# Shaping a nanobody against a bacterial DUF488 protein

The target is a bacterial DUF488 domain-containing protein.

Target sequence: MPQYSVYTVGHGSEDWDSFARRLSGHNIEVLMDVRAWPYVDASWFNRDRLEHNTRKKGWEYLWLGAKLGALTEDGRLDYLAKEREKRYQDGIVELMNMAAERNVCILSSQLDPMESHRHHLVAQTLMRHDIGVKHILGDGELLPAQADLFHGLPG

Starting nanobody binder, numbered sequentially: QVQLVESGGGLVQAGGSLRLSCAASGFTGSVWRMEWYRQAPGKEREGVALIYSDGHGTRYADSVKGRFTISRDNAKNTVYLQMNSLKPEDTAVYYCNVLVNYRDQSVKTYWGQGTQVTVSA

Backbone model:
Amino acid sequence: MPQYSVYTVGHGSEDWDSFARRLSGHNIEVLMDVRAWPYVDASWFNRDRLEHNTRKKGWEYLWLGAKLGALTEDGRLDYLAKEREKRYQDGIVELMNMAAERNVCILSSQLDPMESHRHHLVAQTLMRHDIGVKHILGDGELLPAQADLFHGLPG
Amino acid sequence: QVQLVESGGGLVQAGGSLRLSCAASGFTGSVWRMEWYRQAPGKEREGVALIYSDGHGTRYADSVKGRFTISRDNAKNTVYLQMNSLKPEDTAVYYCNVLVNYRDQSVKTYWGQGTQVTVSA
Repeated sequence: MPQYSVYTVGHGSEDWDSFARRLSGHNIEVLMDVRAWPYVDASWFNRDRLEHNTRKKGWEYLWLGAKLGALTEDGRLDYLAKEREKRYQDGIVELMNMAAERNVCILSSQLDPMESHRHHLVAQTLMRHDIGVKHILGDGELLPAQADLFHGLPG
Repeated sequence: QVQLVESGGGLVQAGGSLRLSCAASGFTGSVWRMEWYRQAPGKEREGVALIYSDGHGTRYADSVKGRFTISRDNAKNTVYLQMNSLKPEDTAVYYCNVLVNYRDQSVKTYWGQGTQVTVSA
């Protein structure tokens, strides 16, 4: 059984107050933004505004989109290559170390975790390290992450 | 428009072979992996095999190891399932899917319509 859990969330298109209420319901202390491009049209979730509002709420904000985003260092969409990058592995260690001591939530854009790298890349890596992952859904309920087909293990 | 088209199904006697194909087209993203599933009448759909985009990471359900081989032709965006030593219990509709990554970091799953495989005793 996992000793602790990492939370995940997608911001979708909601406003800041609605977003913050979903996180407050689960005692989140650290928001780790794993978007490679933390800038969106609906400005509430642009990195600078998101960081500001997160700090006002009393939470810590960290941007880890270079390490834990879906893009390789040379800008490719290739999960196999991404998982092999030292910076990805370092980002996972950083995430696990923080989550062992505080309630950490990783953030991506897509509301549905099943349409996001937070589930198909980061969550799968965490579960291979025996770390629980819980998706905070749009209604604020938790969905325990499930392994993808064959758990992505090498043959 | 993204399209997945399965082919190669049919009727075959036990011990025979079939080669399924799944041709994928219309992507604007980057293929992460392609998978074969099957569903027999009255049963839940089950995973059969997968192959990652680089052609290395293959995995198989225990029930088909040693008999089925998944492969990919990157130039044609086509995945194959070579099915040897077929048994009546391999009878099912076989489906392919593809998981595609996009630059906004989304992942989309696309499914084919399926191809029937029937293995007679």

Every structure and binding outcome here comes from prediction rather than measurement.

## The CDR3 and CDR2 loops

Problem: Would changing the binder's tyrosine 102 to tryptophan and glutamine 105 to threonine hurt its grip?

Solution: Yes, predicted binding is far weaker. Binder Gln105 nestles against target Arg35, Ala36, Ala70 and His117, hydrogen-bonding to the backbone there. Short, branched threonine may not reach, but the variant cannot be placed reliably and either substitution could be responsible.

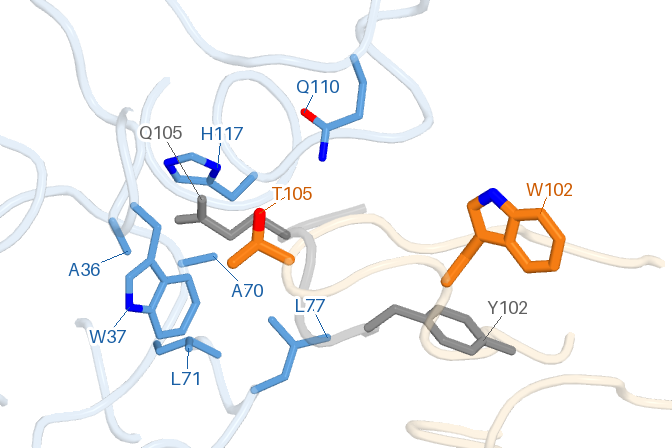
Glutamine 105 to threonine and tyrosine 102 to tryptophan (old side chains gray, new orange), with target residues including Ala36, Ala70, Leu77 and His117 in blue. Each close-up shows one of several predicted models, with close polar atoms joined by dashes; the text goes by what most predictions agree on, which may be fewer bonds.

Problem: Does aspartate 54 to serine, in CDR2, help or hurt?

Solution: It hurts predicted binding badly, so the starting design stays. Binder Asp54 grazes target Leu80, whereas serine grazes target Asp78. Binder Ser30 and Arg59 lose some contacts, though these shifts do not clearly explain so large a drop.

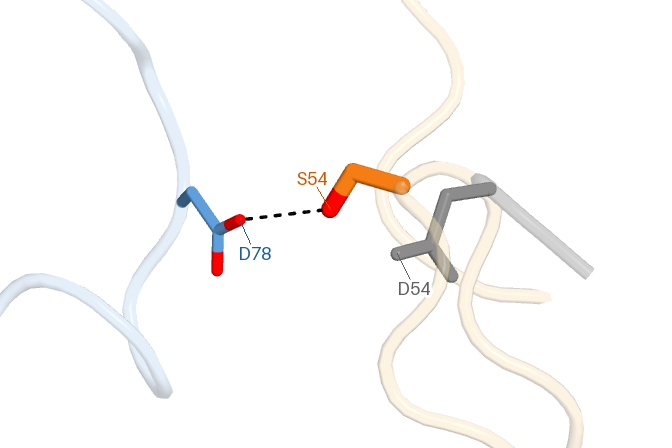
Aspartate 54 to serine near target Asp78, with the old binder overlaid on the new pose.

Problem: If we change framework alanine 49 to leucine and CDR3 glutamine 105 to glutamate, should the binder improve?

Solution: Yes, improvement is expected, and both substitutions carry forward. Glutamate has nearly glutamine's shape and keeps its contacts, including hydrogen bonds to the backbone of target Ala36 and Ala70. Binder Leu49 brushes target Leu149 as well as Phe150. Neither substitution can take sole credit.

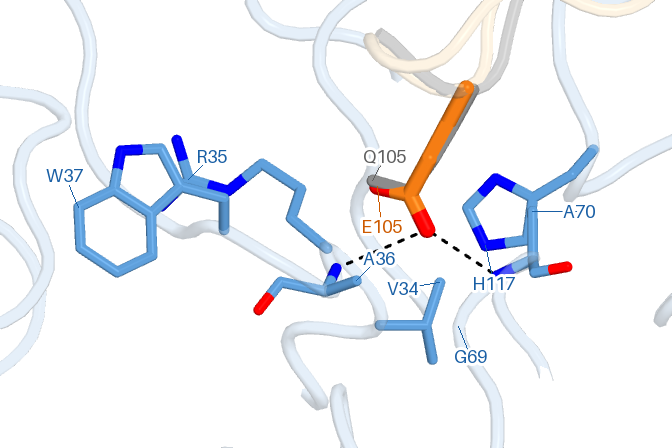
Glutamine 105 to glutamate among target Arg35, Ala36, Ala70 and His117.

Problem: Does changing leucine 49 to isoleucine and aspartate 54 to threonine reduce affinity?

Solution: No, predicted affinity is about the same, and neither is kept. Binder Asp54 sits near the like-charged target Asp78, and neutral threonine rests against it instead. Binder Ile49 loses a faint contact with target Leu149, possibly offsetting that relief.

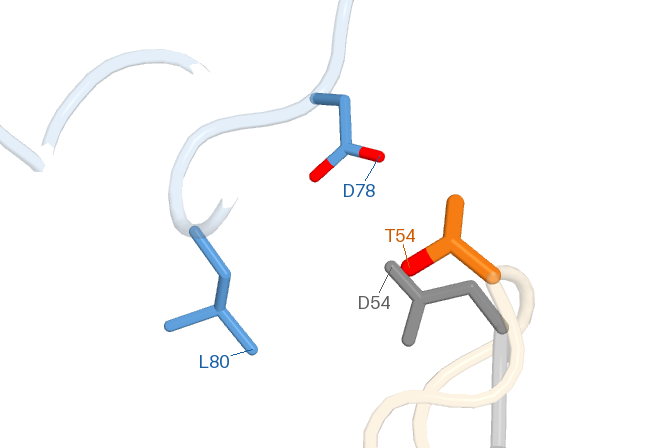
Aspartate 54 to threonine beside target Asp78 and Leu80.

## The framework face and neighbouring loops

Problem: Does binding get worse or better with framework valine 48 to phenylalanine?

Solution: Better, the prediction says, so Phe48 joins the best design so far. Valine skims only target Phe150, while the larger ring also reaches Leu149, perhaps covering this hydrophobic patch more fully. Binder Arg59 regains contact with target Gly155, and binder Arg33 loses a salt bridge to target Asp148.

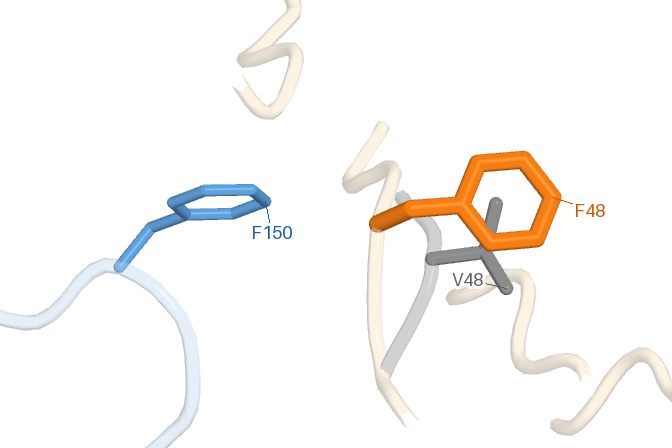
Valine 48 to phenylalanine near target Phe150.

Problem: Would leucine 49 to tyrosine loosen the binder's grip?

Solution: No, modelled binding holds steady, and Leu49 stays. Both side chains only brush target Leu149 and Phe150, so the ring seems to add little. A new hydrogen bond from binder His56 to target Asp78 brings no net gain.

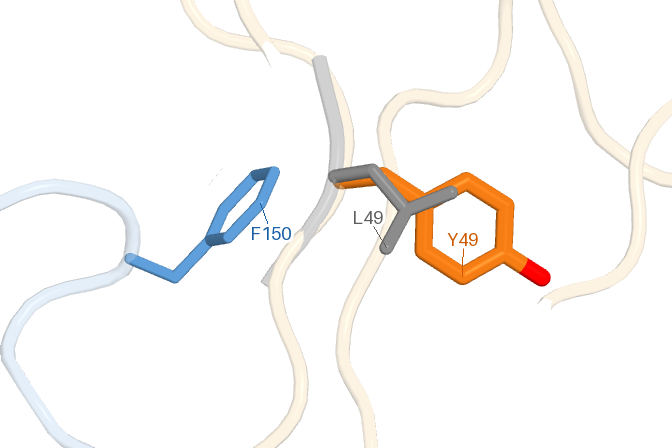
Leucine 49 to tyrosine near target Phe150.

Problem: Does serine 30 to arginine, in CDR1, with phenylalanine 48 to tryptophan help or hurt?

Solution: It hurts predicted binding, and both are dropped. Binder Arg30 lies against target Leu77 as serine does, but binder Trp48 loses touch with target Phe150. Binder Glu35 and Arg59 also lose packing, suggesting that the bulkier ring disturbs this face, although arginine may contribute.

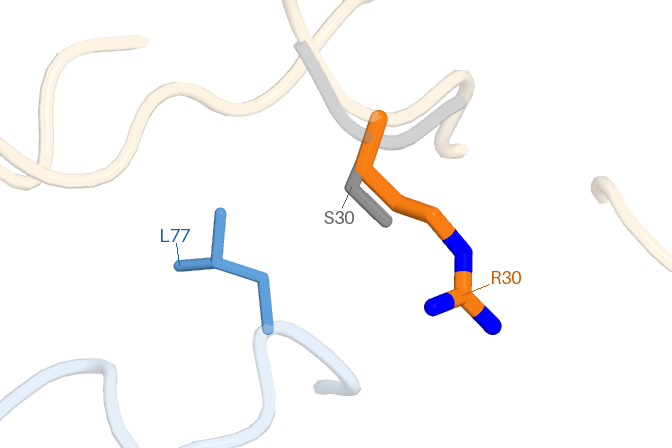
Serine 30 to arginine beside target Leu77.

Problem: Should we expect improvement from tyrosine 52 to phenylalanine in CDR2 and lysine 108 to arginine in CDR3?

Solution: No, expect no meaningful change, so neither is adopted. Binder Phe52 still meets target Leu80, suggesting that tyrosine's hydroxyl is dispensable. Binder Arg108 gives up lysine's salt bridge to target Glu115 and finds no lasting partner, at no evident net cost.

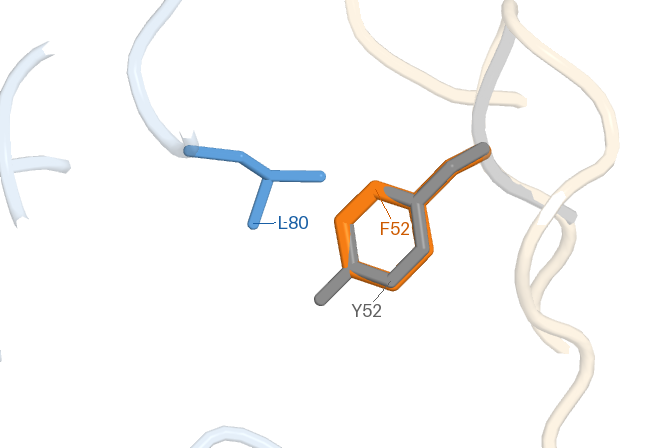
Tyrosine 52 to phenylalanine beside target Leu80.

Problem: Does changing tyrosine 52 to tryptophan and CDR3 serine 106 to tyrosine reduce affinity?

Solution: Yes, computed affinity falls, and the pair is discarded. Binder Trp52 extends beyond target Leu80 to Gly152, Leu153 and Pro154, while binder position 106 trades target Gln110 for Glu115. However, binder Glu105 loses its backbone bond to target His117, and binder Lys108 its salt bridge. The added bulk may unseat CDR3.

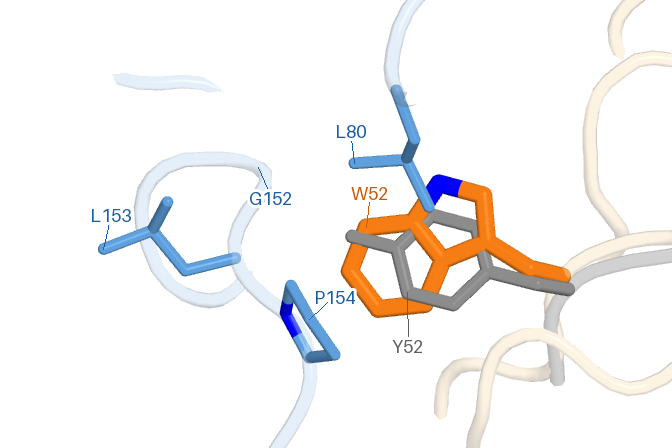
Tyrosine 52 to tryptophan with target Leu80, Gly152, Leu153 and Pro154.

Problem: Is binding worse or better with leucine 50 to lysine, in CDR2?

Solution: Worse, by prediction, so Leu50 stays. Lysine keeps leucine's contact with target Phe150 and adds a salt bridge to target Asp148. But binder Glu35 and Tyr37 let go of target Leu149, and binder Tyr52 of target Leu80. The charge pair apparently cannot repay the lost packing.

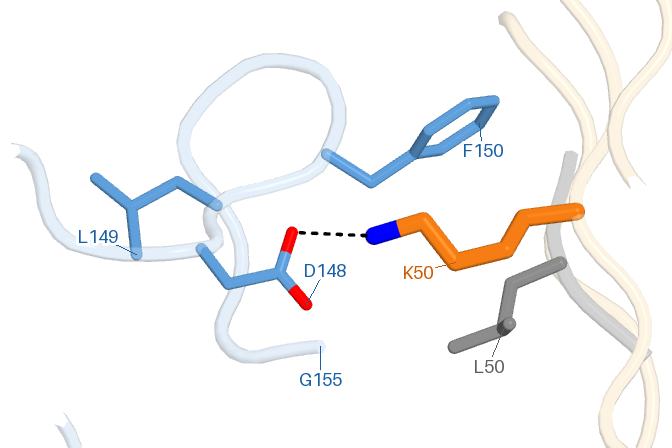
Leucine 50 to lysine with target Asp148, Leu149 and Phe150.

Problem: Would leucine 49 to tryptophan with tyrosine 102 to glycine hurt the grip?

Solution: Yes, predicted binding weakens sharply, and neither is kept. Binder Trp49 grazes target Phe150 but no longer Leu149, and binder position 102 still skims target Leu77. These contacts do not explain the loss. Glycine may make CDR3 too flexible, or tryptophan may crowd the framework.

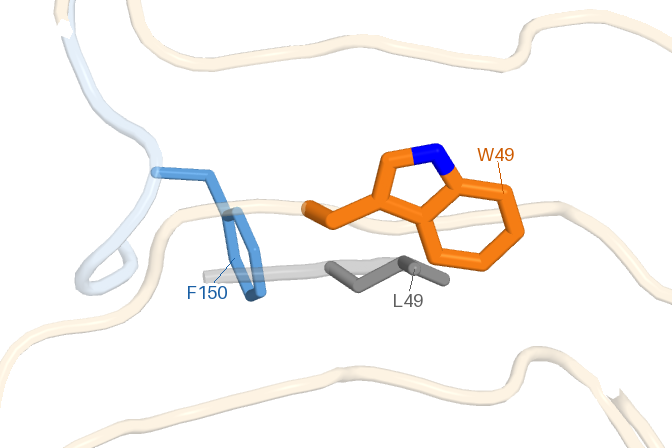
Leucine 49 to tryptophan near target Phe150.

## Around target Leu77 and along CDR3

Problem: If we change aspartate 54 to histidine and CDR3 asparagine 101 to leucine, should the binder improve?

Solution: Yes, improvement is expected, and both enter the best design so far. Binder His54 replaces a repelling charge with packing against target Asp78, which also gains a hydrogen bond from binder His56. Binder Leu101 loses asparagine's hydrogen bond to target Tyr79 but offers a hydrophobic surface to the same neighbours, Leu77 and Tyr79. This step does not separate the two effects.

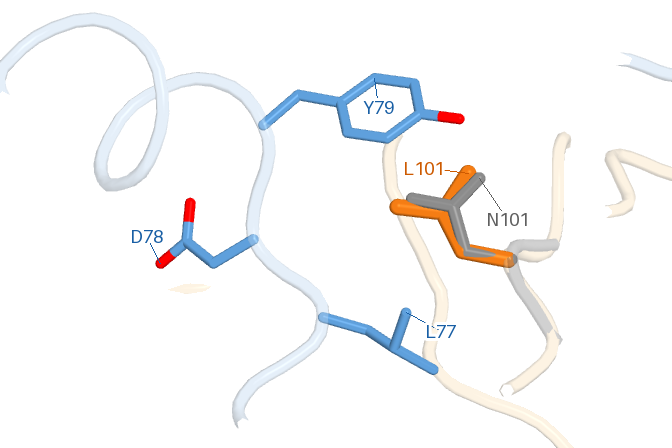
Asparagine 101 to leucine with target Leu77, Asp78 and Tyr79.

Problem: Does tyrosine 102 to phenylalanine reduce affinity?

Solution: No, predicted affinity is essentially unchanged, and Tyr102 remains. Either ring only grazes target Leu77, so the hydroxyl appears to matter little.

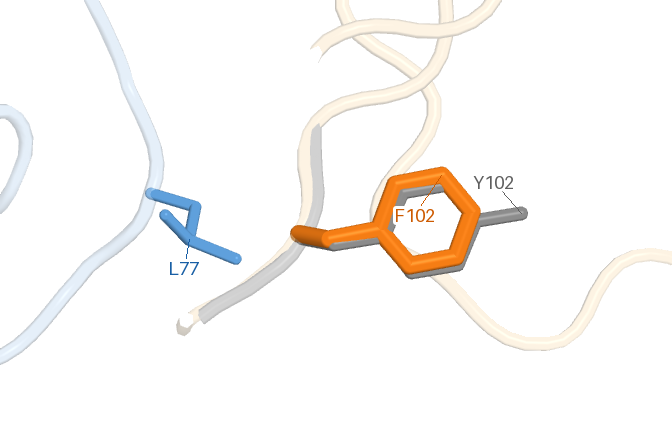
Tyrosine 102 to phenylalanine near target Leu77.

Problem: Does binding get worse or better with phenylalanine 48 to isoleucine and glutamate 105 to methionine?

Solution: Worse, as modelled, so both are dropped. Binder Met105 rests on target Leu71, abandoning glutamate's hydrogen-bonded site, which probably suits a polar side chain. Binder Ile48 no longer reaches target Leu149, and binder Ser30 leaves target Leu77, so the loss may have several sources.

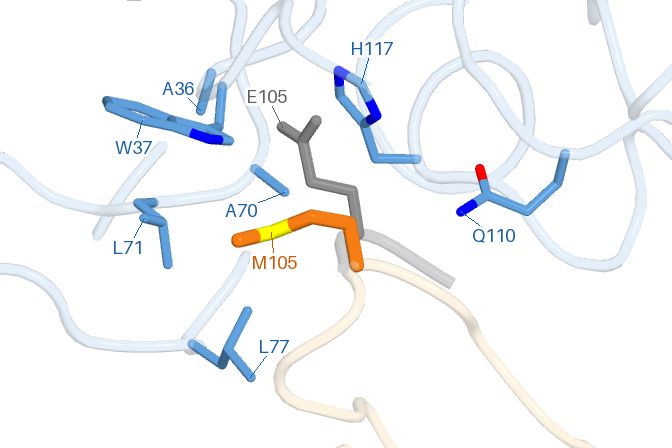
Glutamate 105 to methionine with target Ala36, Ala70, Leu71 and His117.

Problem: Would CDR3 arginine 103 to lysine weaken the grip?

Solution: No, binding is expected to hold steady, and Arg103 stays. Arginine hydrogen-bonds to the backbone of target Gly75, while lysine lies against target Leu77, apparently an even trade.

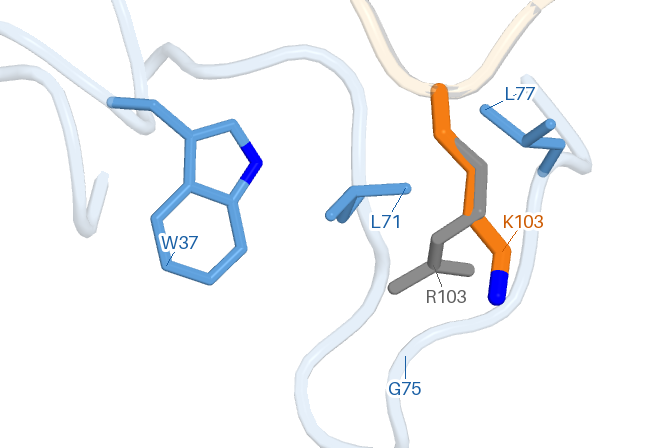
Arginine 103 to lysine with target Trp37, Leu71, Gly75 and Leu77.

Problem: Does serine 30 to methionine with leucine 49 to threonine help or hurt?

Solution: Neither, in the prediction, and the pair is not kept. Binder Met30 still touches target Leu77 but lacks serine's hydrogen bond to its backbone, while binder Thr49 preserves leucine's light contacts. Binder Trp32 exchanges target His120 for Asp78 and Leu80, which may compensate.

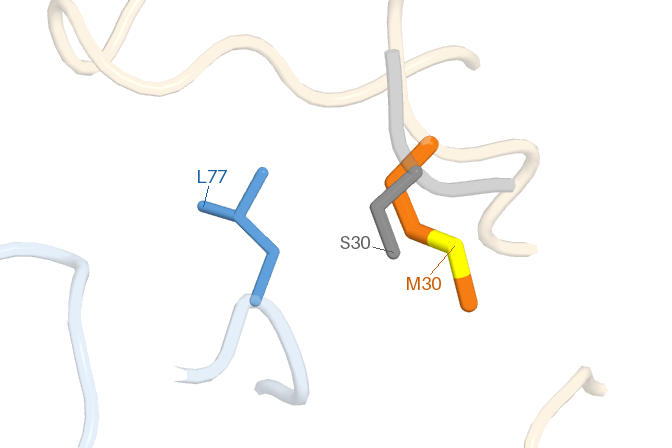
Serine 30 to methionine beside target Leu77.

## The whole interface

The best design overall carries valine 48 to phenylalanine, alanine 49 to leucine, aspartate 54 to histidine, asparagine 101 to leucine and glutamine 105 to glutamate. Its interface is confidently modelled, and its predicted binding is far better than the starting design's.

Final sequence: QVQLVESGGGLVQAGGSLRLSCAASGFTGSVWRMEWYRQAPGKEREGFLLIYSHGHGTRYADSVKGRFTISRDNAKNTVYLQMNSLKPEDTAVYYCNVLVLYRDESVKTYWGQGTQVTVSA

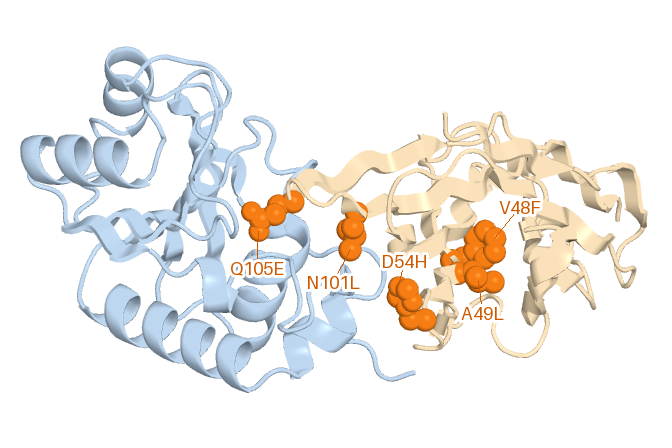
The final complex, with the target pale blue, the binder pale orange and side chains that differ from the start as orange spheres.

## What this target wants

The predictions favor a long polar side chain at binder position 105, such as glutamate, reaching the backbone of target Ala36 and Ala70. Around target Leu77, Asp78 and Tyr79, they favor the binder's hydrophobic Leu101 together with His54. Over target Leu149 and Phe150, they favor a largely hydrophobic binder face with Tyr37, Phe48 and Leu50, where Phe48 is the only gain isolated by a single substitution.

Binder positions 52 and 102 accept tyrosine or phenylalanine, 103 and 108 accept either arginine or lysine, and 49 tolerates several side chains.

The predictions argue against lysine at binder position 50 and serine at 54. Less certainly, because each comes paired with another substitution, they disfavor threonine or methionine at 105, glycine at 102, arginine at 30, tyrosine at 106 and tryptophan at 48, 49, 52 or 102. An extra salt bridge or a bigger ring seems a poor bargain when it displaces existing contacts.